User: The target is a STAS domain-containing protein from Flavobacterium: MALLITNNAGIFEINGSLNSQNATSLKNYFEALINESSFIVISLHHIIDLDKTGFQVIIALYKKALSKNKAFYIVGYQNQKVVELFKNEKLRFLLNNNAA

The starting binder is an antibody Fv: VH: QVQLVQSGAEVKKPGASVKVSCKAFGYTFKGYLIHWVRQAPGQGLEWVGWIFPRLGIKRYAQKFQGRVTMTRDTSISTAYMELSRLRSDDTAVYYCARELTTTRRRGFSWGQGTMVTVSS VL: DIQMTQSPSSVSASVGDRVTIACQASQYEDIHLNWYQQRPGKAPQLLIYAASNLESGVPSRFSGSGSGTDFTLTINSLQPEDFATYYCQQGYGGDSTFGGGTKLEIK

Folding the sequences together gives this model.
Amino acid sequence: MALLITNNAGIFEINGSLNSQNATSLKNYFEALINESSFIVISLHHIIDLDKTGFQVIIALYKKALSKNKAFYIVGYQNQKVVELFKNEKLRFLLNNNAA
Amino acid sequence: QVQLVQSGAEVKKPGASVKVSCKAFGYTFKGYLIHWVRQAPGQGLEWVGWIFPRLGIKRYAQKFQGRVTMTRDTSISTAYMELSRLRSDDTAVYYCARELTTTRRRGFSWGQGTMVTVSS
Amino acid sequence: DIQMTQSPSSVSASVGDRVTIACQASQYEDIHLNWYQQRPGKAPQLLIYAASNLESGVPSRFSGSGSGTDFTLTINSLQPEDFATYYCQQGYGGDSTFGGGTKLEIK
Repeated sequence: MALLITNNAGIFEINGSLNSQNATSLKNYFEALINESSFIVISLHHIIDLDKTGFQVIIALYKKALSKNKAFYIVGYQNQKVVELFKNEKLRFLLNNNAA
Repeated sequence: QVQLVQSGAEVKKPGASVKVSCKAFGYTFKGYLIHWVRQAPGQGLEWVGWIFPRLGIKRYAQKFQGRVTMTRDTSISTAYMELSRLRSDDTAVYYCARELTTTRRRGFSWGQGTMVTVSS
Repeated sequence: DIQMTQSPSSVSASVGDRVTIACQASQYEDIHLNWYQQRPGKAPQLLIYAASNLESGVPSRFSGSGSGTDFTLTINSLQPEDFATYYCQQGYGGDSTFGGGTKLEIK
């Protein structure tokens, strides 16, 4: 499934599969937003597949926002694959528990 | 079209708390940050913090950390700011303001302000 | 902890004058510099966003310029309604910071 980013009432929803084929495109999109904004919420709730490359891009974006003292929140606690991936990487604390 | 309407003026004694409301009209309340900014008489603008109404996520200026609480009720499109342990130098007009875009690229649209007077 | 230094703090000027107001950020990092006009007893109103873009309905005698850490607001041919206080604002990081204001008074 192709990667699609939509803005749903202030939340950037990432839909479809995030992998090595599209990770650079997602990275570039959100790096531009991080440069232009001090507040970003992304949702992984509707992600179908998230491989290690895609996960690493999400974490890199978080670290970039943090280094610029910008608010970057990740939601997706309702997606069990996402929760297990973050838990296995010992990064569950990065998933905001608020509903998306 | 876009309008933020704030609650009326308040007079409080030192040590009390105040809660100011900000009702939004004419846009999708949940999708835009609401900021609070105050202005003491004859002084400049001082940022207090923001809240993201959809999720209730908030950020406070360090000066106000521990004394300010920002909340909202999305069912009535209303944001709130509560400031506790008031002192005389909290006397100010308190503004709510909405980000003009969801990415903070364009500044604010402001409510009319709420005068809070703290006196003994 | 970005500081916005605005100068001068006040200016006396006459109708028809040209006035320039400066705003300096303590560090460069994705500055989204806005200018507001505040008339006495009123809420601030957006004048210029992203350093140089006029908000809808703002007269063309207002202009903004600058980049990096140094920004200016220029008012050409002052009108009576322009006597107000002007603030710069930036939203670097999660915080939003305002300059100290410039009070523009009639001479």

What does the site look like?

Advisor: All structures and binding outcomes here are computed predictions, with no experimental measurement. H: and L: mark the antibody's heavy and light chains, target residues have no prefix, and numbering is sequential along each chain.

The target's strands present a hydrophobic patch of Ile11, Phe39, Val41, Ala71 and Tyr73, covered mainly by CDR-H2. CDR-H3 reaches the helical Glu36, while the light chain meets Ser38, Lys68 and Lys70.

User: The first candidate is H:L55Y. In CDR-H2, H:Leu55 rests against Ile11, Val41 and Asn98, and its backbone hydrogen-bonds to Asn98. Which word fits the variant's binding, stronger or weaker?

Advisor: Weaker, by prediction, so the starting design remains the baseline. The variant has no reliable modelled pose, but tyrosine may be too bulky for leucine's space.

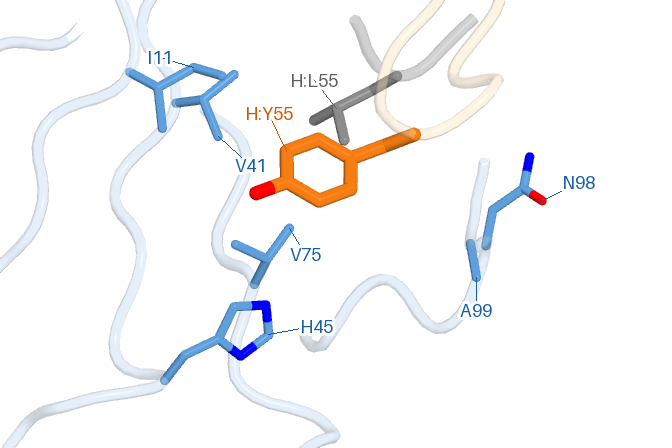
H:L55Y near Ile11, Val41 and Asn98, with the old side chain gray, the new one orange and target residues blue. Only one of the repeated predictions is pictured each time, with dashes for its possible hydrogen bonds; a bond that most other predictions lack is treated as absent in the text.

User: H:Phe52 contacts Gly10, Ile11, Phe39 and Val41, and H:Arg59, also in CDR-H2, hydrogen-bonds to Asn69. Does H:F52M with H:R59Y damage the interface?

Advisor: Yes, binding likely suffers, and neither change is kept. The new contacts are uncertain. Losing either the ring on the hydrophobic patch or arginine's hydrogen bond could be responsible.

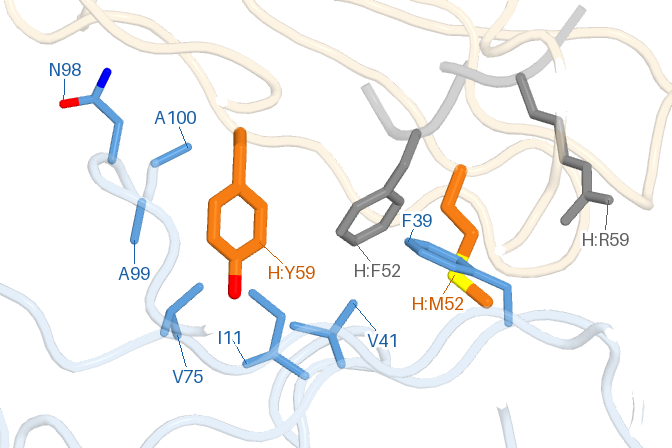
H:F52M and H:R59Y, with Ile11, Phe39 and Val41.

User: Is H:F52Q alone, replacing that same ring, tolerated without loss of affinity?

Advisor: No, predicted affinity drops, so H:Phe52 stays. No dependable pose emerges, but flexible, polar glutamine is probably a poor substitute for an aromatic ring against these nonpolar side chains.

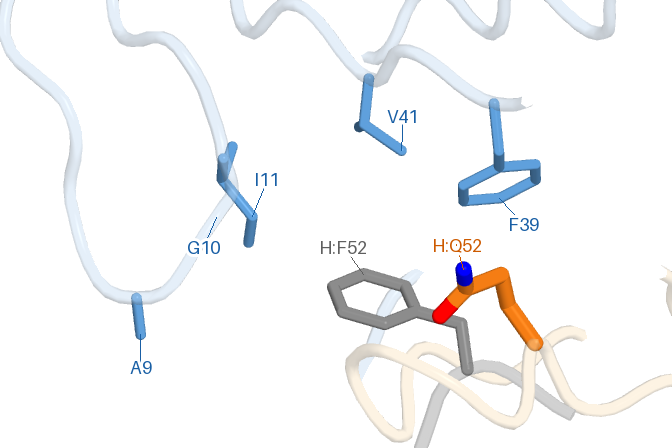
H:F52Q beside Gly10, Ile11, Phe39 and Val41.

User: H:Leu33 in CDR-H1 touches Phe39, and H:Arg105 in CDR-H3 forms a salt bridge with Glu36. Is a candidate with H:L33P and H:R105F stronger or weaker than the baseline?

Advisor: Neither, it is predicted to be about on par, and the baseline stands. H:Pro33 still touches Phe39, while H:Phe105 trades the salt bridge for a backbone hydrogen bond with Glu36. Elsewhere, H:Glu99 bonds to Ser38, H:Thr103 meets Phe12 and H:Arg104 meets Glu36, which may offset the lost charge pair.

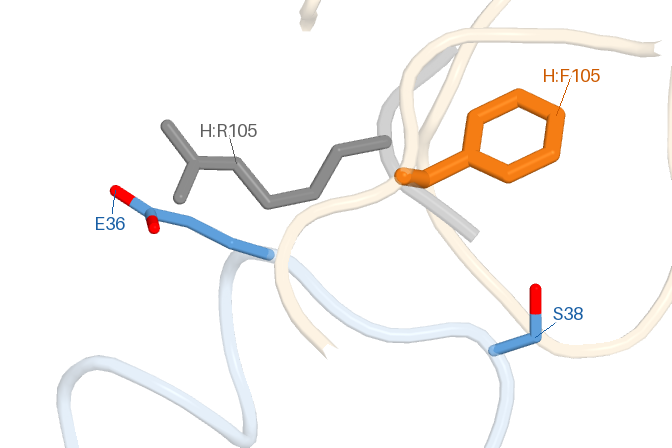
H:R105F with Glu36 and Ser38.

User: H:Lys58 in CDR-H2 only grazes Tyr73, and L:His32 in CDR-L1 brushes Asn35, Glu36 and Ser37. Is H:K58W with L:H32S beneficial, detrimental or neutral?

Advisor: Detrimental in the prediction, so both are dropped. With such faint original contacts and no trustworthy new pose, the contacts do not explain the loss.

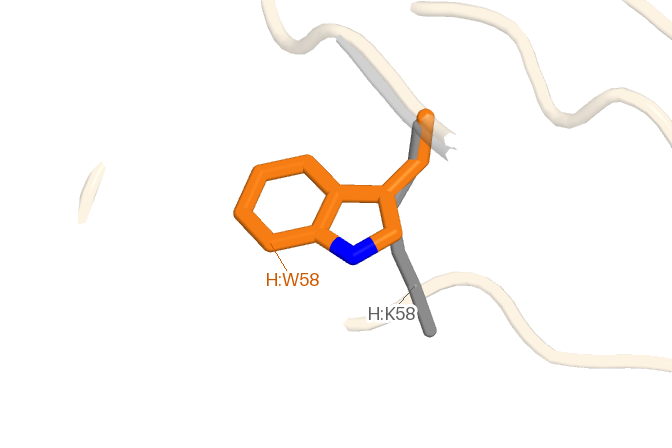
H:K58W overlaid on the baseline pose, with no target residue near enough to draw.

User: H:Arg105 pairs with Glu36, while L:Gly93 in CDR-L3 skims Ser38, Lys68, Asn69 and Lys70. After H:R105K and L:G93P, how well does the antibody bind?

Advisor: Probably less well than before, and the baseline is unchanged. The variant's placement is uncertain. Lysine keeps the positive charge but has less reach, and proline may distort CDR-L3, so either could contribute.

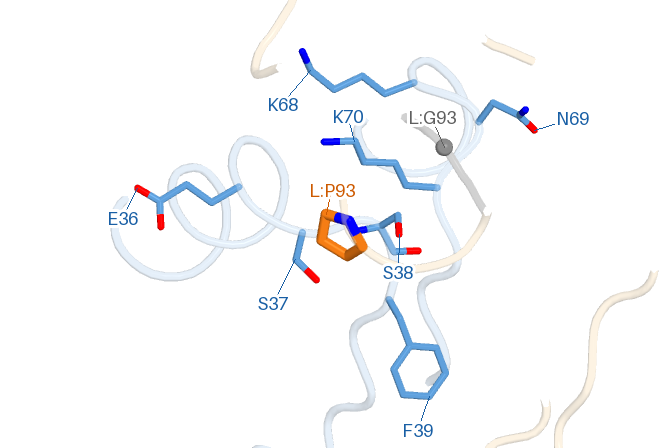
L:G93P overlaid on the baseline pose near Ser38, Lys68, Asn69 and Lys70.

User: H:Leu33 and H:Phe52 both lie against Phe39, the latter also covering Ile11 and Val41. Pick a word for binding with H:L33R and H:F52R: stronger or weaker?

Advisor: Weaker is the prediction, and neither is carried forward. The pose is unresolved, but burying two positive charges against a hydrophobic surface is likely costly.

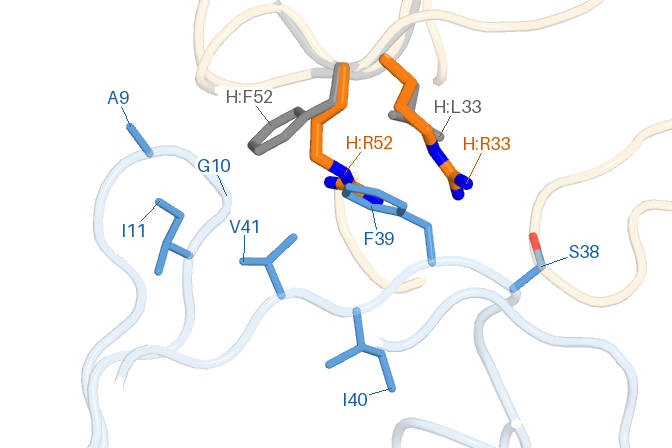
H:L33R and H:F52R overlaid on the baseline pose near Ile11, Phe39 and Val41.

User: H:Ile57 in CDR-H2 touches Tyr73, and the backbone of H:Thr103 in CDR-H3 hydrogen-bonds to Ser37. Can you tell me whether H:I57F with H:T103Q damages the interface?

Advisor: No, it likely benefits binding greatly, and this candidate becomes the baseline. H:Phe57 keeps Tyr73 and also reaches Val41, Val75 and Asn96. H:Gln103 lies against Phe12 in place of the Ser37 bond. H:Arg59 gains a hydrogen bond to the Asn69 backbone, and H:Arg104 a salt bridge with Glu36. Fuller coverage of the hydrophobic patch is a plausible reason, though the two changes cannot be separated.

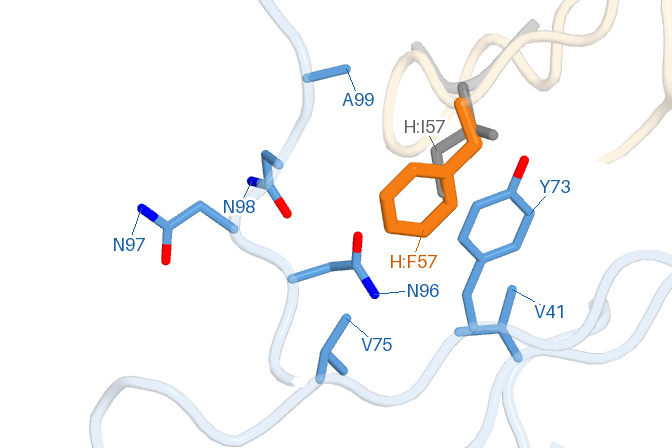
H:I57F among Val41, Tyr73, Val75 and Asn96.

User: H:R59W and H:R104N replace those arginines at Asn69 and Glu36. Is the pair tolerated without loss of affinity?

Advisor: No, predicted affinity falls sharply, so both arginines stay. No pose is reliable enough to show new contacts. Asparagine cannot form the salt bridge, and tryptophan may fit poorly beside Asn69, but their shares of the loss are unknown.

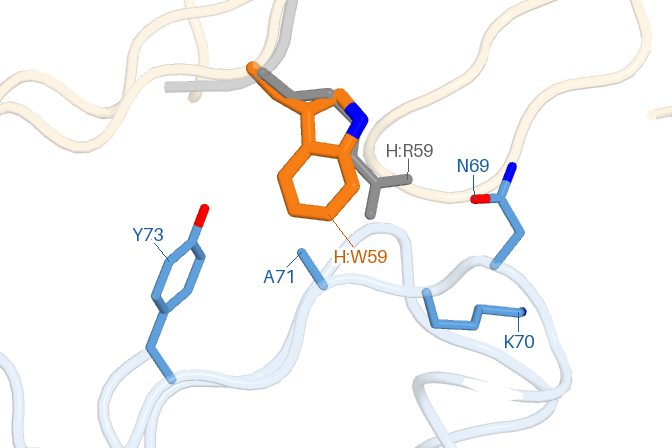
H:R59W overlaid on the baseline pose near Asn69, Lys70, Ala71 and Tyr73.

User: L:Ile31 in CDR-L1 makes no steady target contact, and L:Gly93 lightly touches Ser37, Ser38 and Lys68 through Lys70. Is a candidate with L:I31S and L:G93S stronger or weaker than the baseline?

Advisor: Stronger, as modelled, and both changes join the baseline. L:Ser31 still has no steady contact, and L:Ser93 only brushes Ser38, Asn69 and Lys70. H:Arg72 gains a hydrogen bond to the Ala100 backbone, while H:Arg104 loses its salt bridge. These contacts offer no clear explanation for the gain.

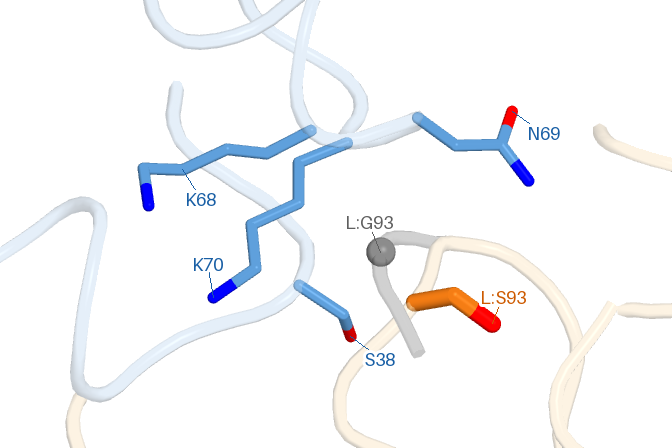
L:G93S beside Ser38, Lys68, Asn69 and Lys70.

User: H:Phe57 sits against Val41, Tyr73, Val75 and Asn96. Choose a label for H:F57Y: beneficial, detrimental or neutral.

Advisor: Detrimental, with a large predicted loss, so phenylalanine stays. H:Tyr57 keeps Val41 and Tyr73 but exchanges Val75 and Asn96 for Asn98, and H:Leu55 loses a backbone hydrogen bond with Ala99. New links from H:Glu99 to Ser38 and H:Arg104 to Glu36 do not compensate. The added hydroxyl probably fits badly in this largely nonpolar spot and displaces the ring.

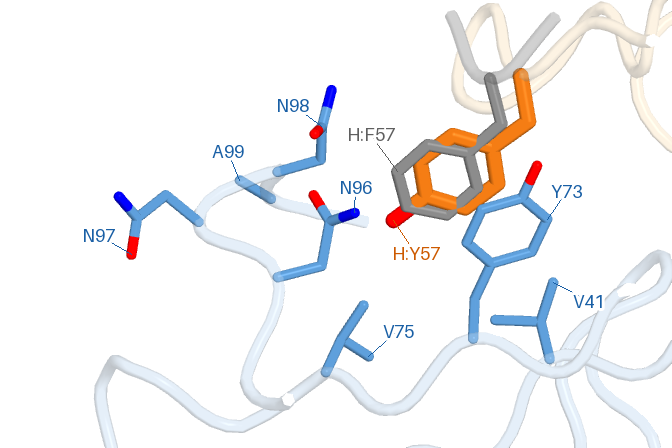
H:F57Y with Val41, Tyr73, Val75, Asn96 and Asn98.

User: L:S93G restores glycine where serine brushes Ser38, Asn69 and Lys70. How well does the antibody bind afterward?

Advisor: Probably less well than before, so L:Ser93 is retained. Glycine makes similar faint contacts, adding Lys68. Because L:Ser31 is still present, this isolates a benefit from serine at L:93, perhaps because it steadies the loop better than flexible glycine.

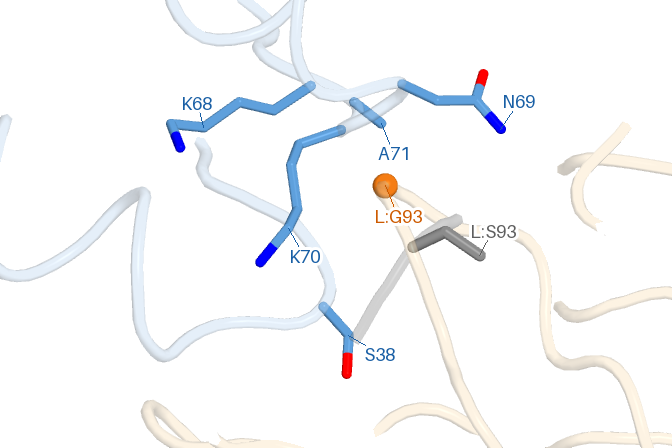
L:S93G near Ser38, Lys68, Asn69 and Lys70.

User: H:Leu55 now touches Ile11 and Asn98 and shares a backbone hydrogen bond with Ala99, while L:Ser93 grazes the Asn69 loop. Is binding stronger or weaker with H:L55W and L:S93T?

Advisor: Much weaker, by prediction, and neither is adopted. The pose is uncertain. Together with the tyrosine result, this suggests that H:55 lacks room for large rings, although branched threonine at L:93 may also hurt.

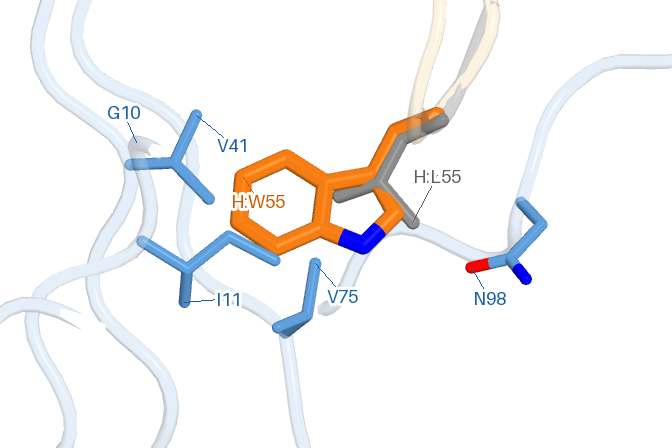
H:L55W overlaid on the baseline pose near Ile11, Val41 and Asn98.

User: L:Gly94 in CDR-L3 makes a backbone-to-backbone hydrogen bond with Asn69. Does L:G94A damage the interface?

Advisor: No, it likely benefits binding, and it enters the baseline. L:Ala94 keeps that bond and adds packing against Lys70 and Ala71. L:Ser93 settles against Asn69 and H:Arg105 shifts from Ser38 to Glu36, though H:Arg59 loses its bonds to Asn69. The methyl group probably fills a small gap and may stiffen the loop.

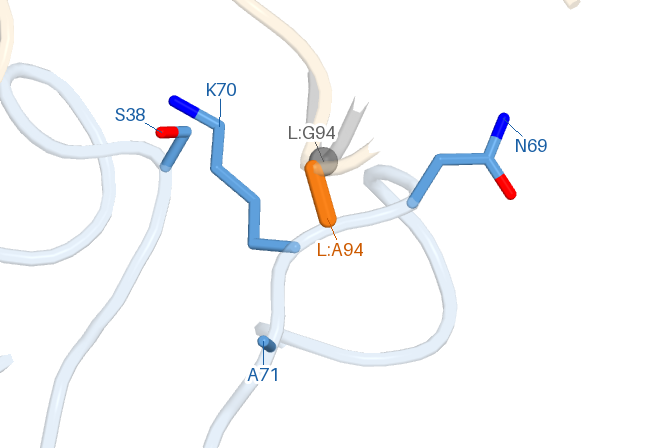
L:G94A beside Asn69, Lys70 and Ala71.

User: H:Phe52 covers Gly10, Ile11, Phe39 and Val41, and L:Gly91 in CDR-L3 now just skims Ser38. Is H:F52Y with L:G91S tolerated without loss of affinity?

Advisor: Yes, with predicted affinity about unchanged, so the baseline stands. H:Tyr52 keeps Phe39 and Val41 and hydrogen-bonds to the Ala9 backbone, giving up Gly10 and Ile11. L:Ser91 still only skims Ser38. H:Arg72 gains a bond to the Ala99 backbone, while H:Arg105 leaves Glu36 and L:His32 loses a bond to Asn35. Keeping an aromatic ring may be why this candidate holds up where the other H:52 variants do not.

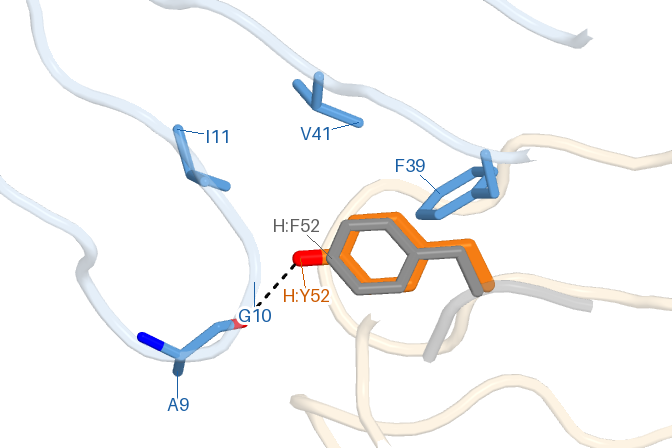
H:F52Y with Ala9, Gly10, Ile11, Phe39 and Val41.

User: Which design is best overall?

Advisor: The one carrying H:I57F, H:T103Q, L:I31S, L:G93S and L:G94A. It is predicted to bind far better than the start, with a confidently modelled interface.

Its sequence is: VH: QVQLVQSGAEVKKPGASVKVSCKAFGYTFKGYLIHWVRQAPGQGLEWVGWIFPRLGFKRYAQKFQGRVTMTRDTSISTAYMELSRLRSDDTAVYYCARELTTQRRRGFSWGQGTMVTVSS VL: DIQMTQSPSSVSASVGDRVTIACQASQYEDSHLNWYQQRPGKAPQLLIYAASNLESGVPSRFSGSGSGTDFTLTINSLQPEDFATYYCQQGYSADSTFGGGTKLEIK

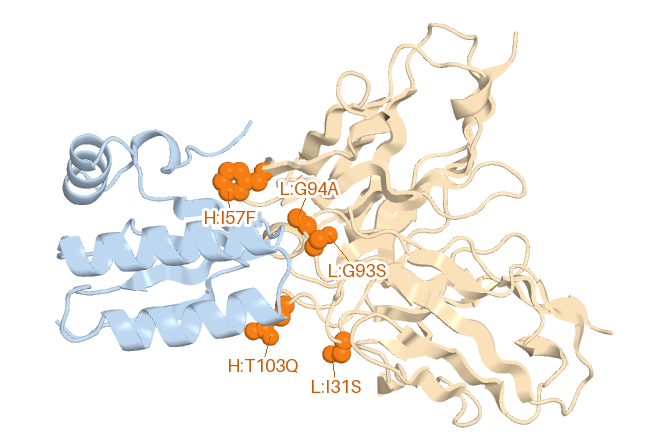
The whole final complex, with the target pale blue, the binder pale orange and side chains that differ from the start as orange spheres.

User: What does this target want from a binder?

Advisor: The predictions favor closely fitted hydrophobic cover over its strands. That means an aromatic ring at H:52 over Phe39 and Val41, leucine at H:55 beside Ile11, and phenylalanine at H:57 against Tyr73 and Val75, with H:Trp50 and H:Leu33 completing the cover of Phe39. Along the Asn69 and Lys70 loop, they favor small side chains over glycine: serine at L:93 and alanine at L:94. At the polar rim, H:Arg54 bonds to Asn8 and the CDR-H3 arginines lie along Glu36 through Phe39, though a salt bridge to Glu36 appears dispensable.

They disfavor large rings at H:55, a hydroxyl on the H:57 ring and nonaromatic replacements at H:52. Charges on the hydrophobic patch, aromatics at H:59, and proline or threonine at L:93 also look risky, although that evidence comes only from paired changes.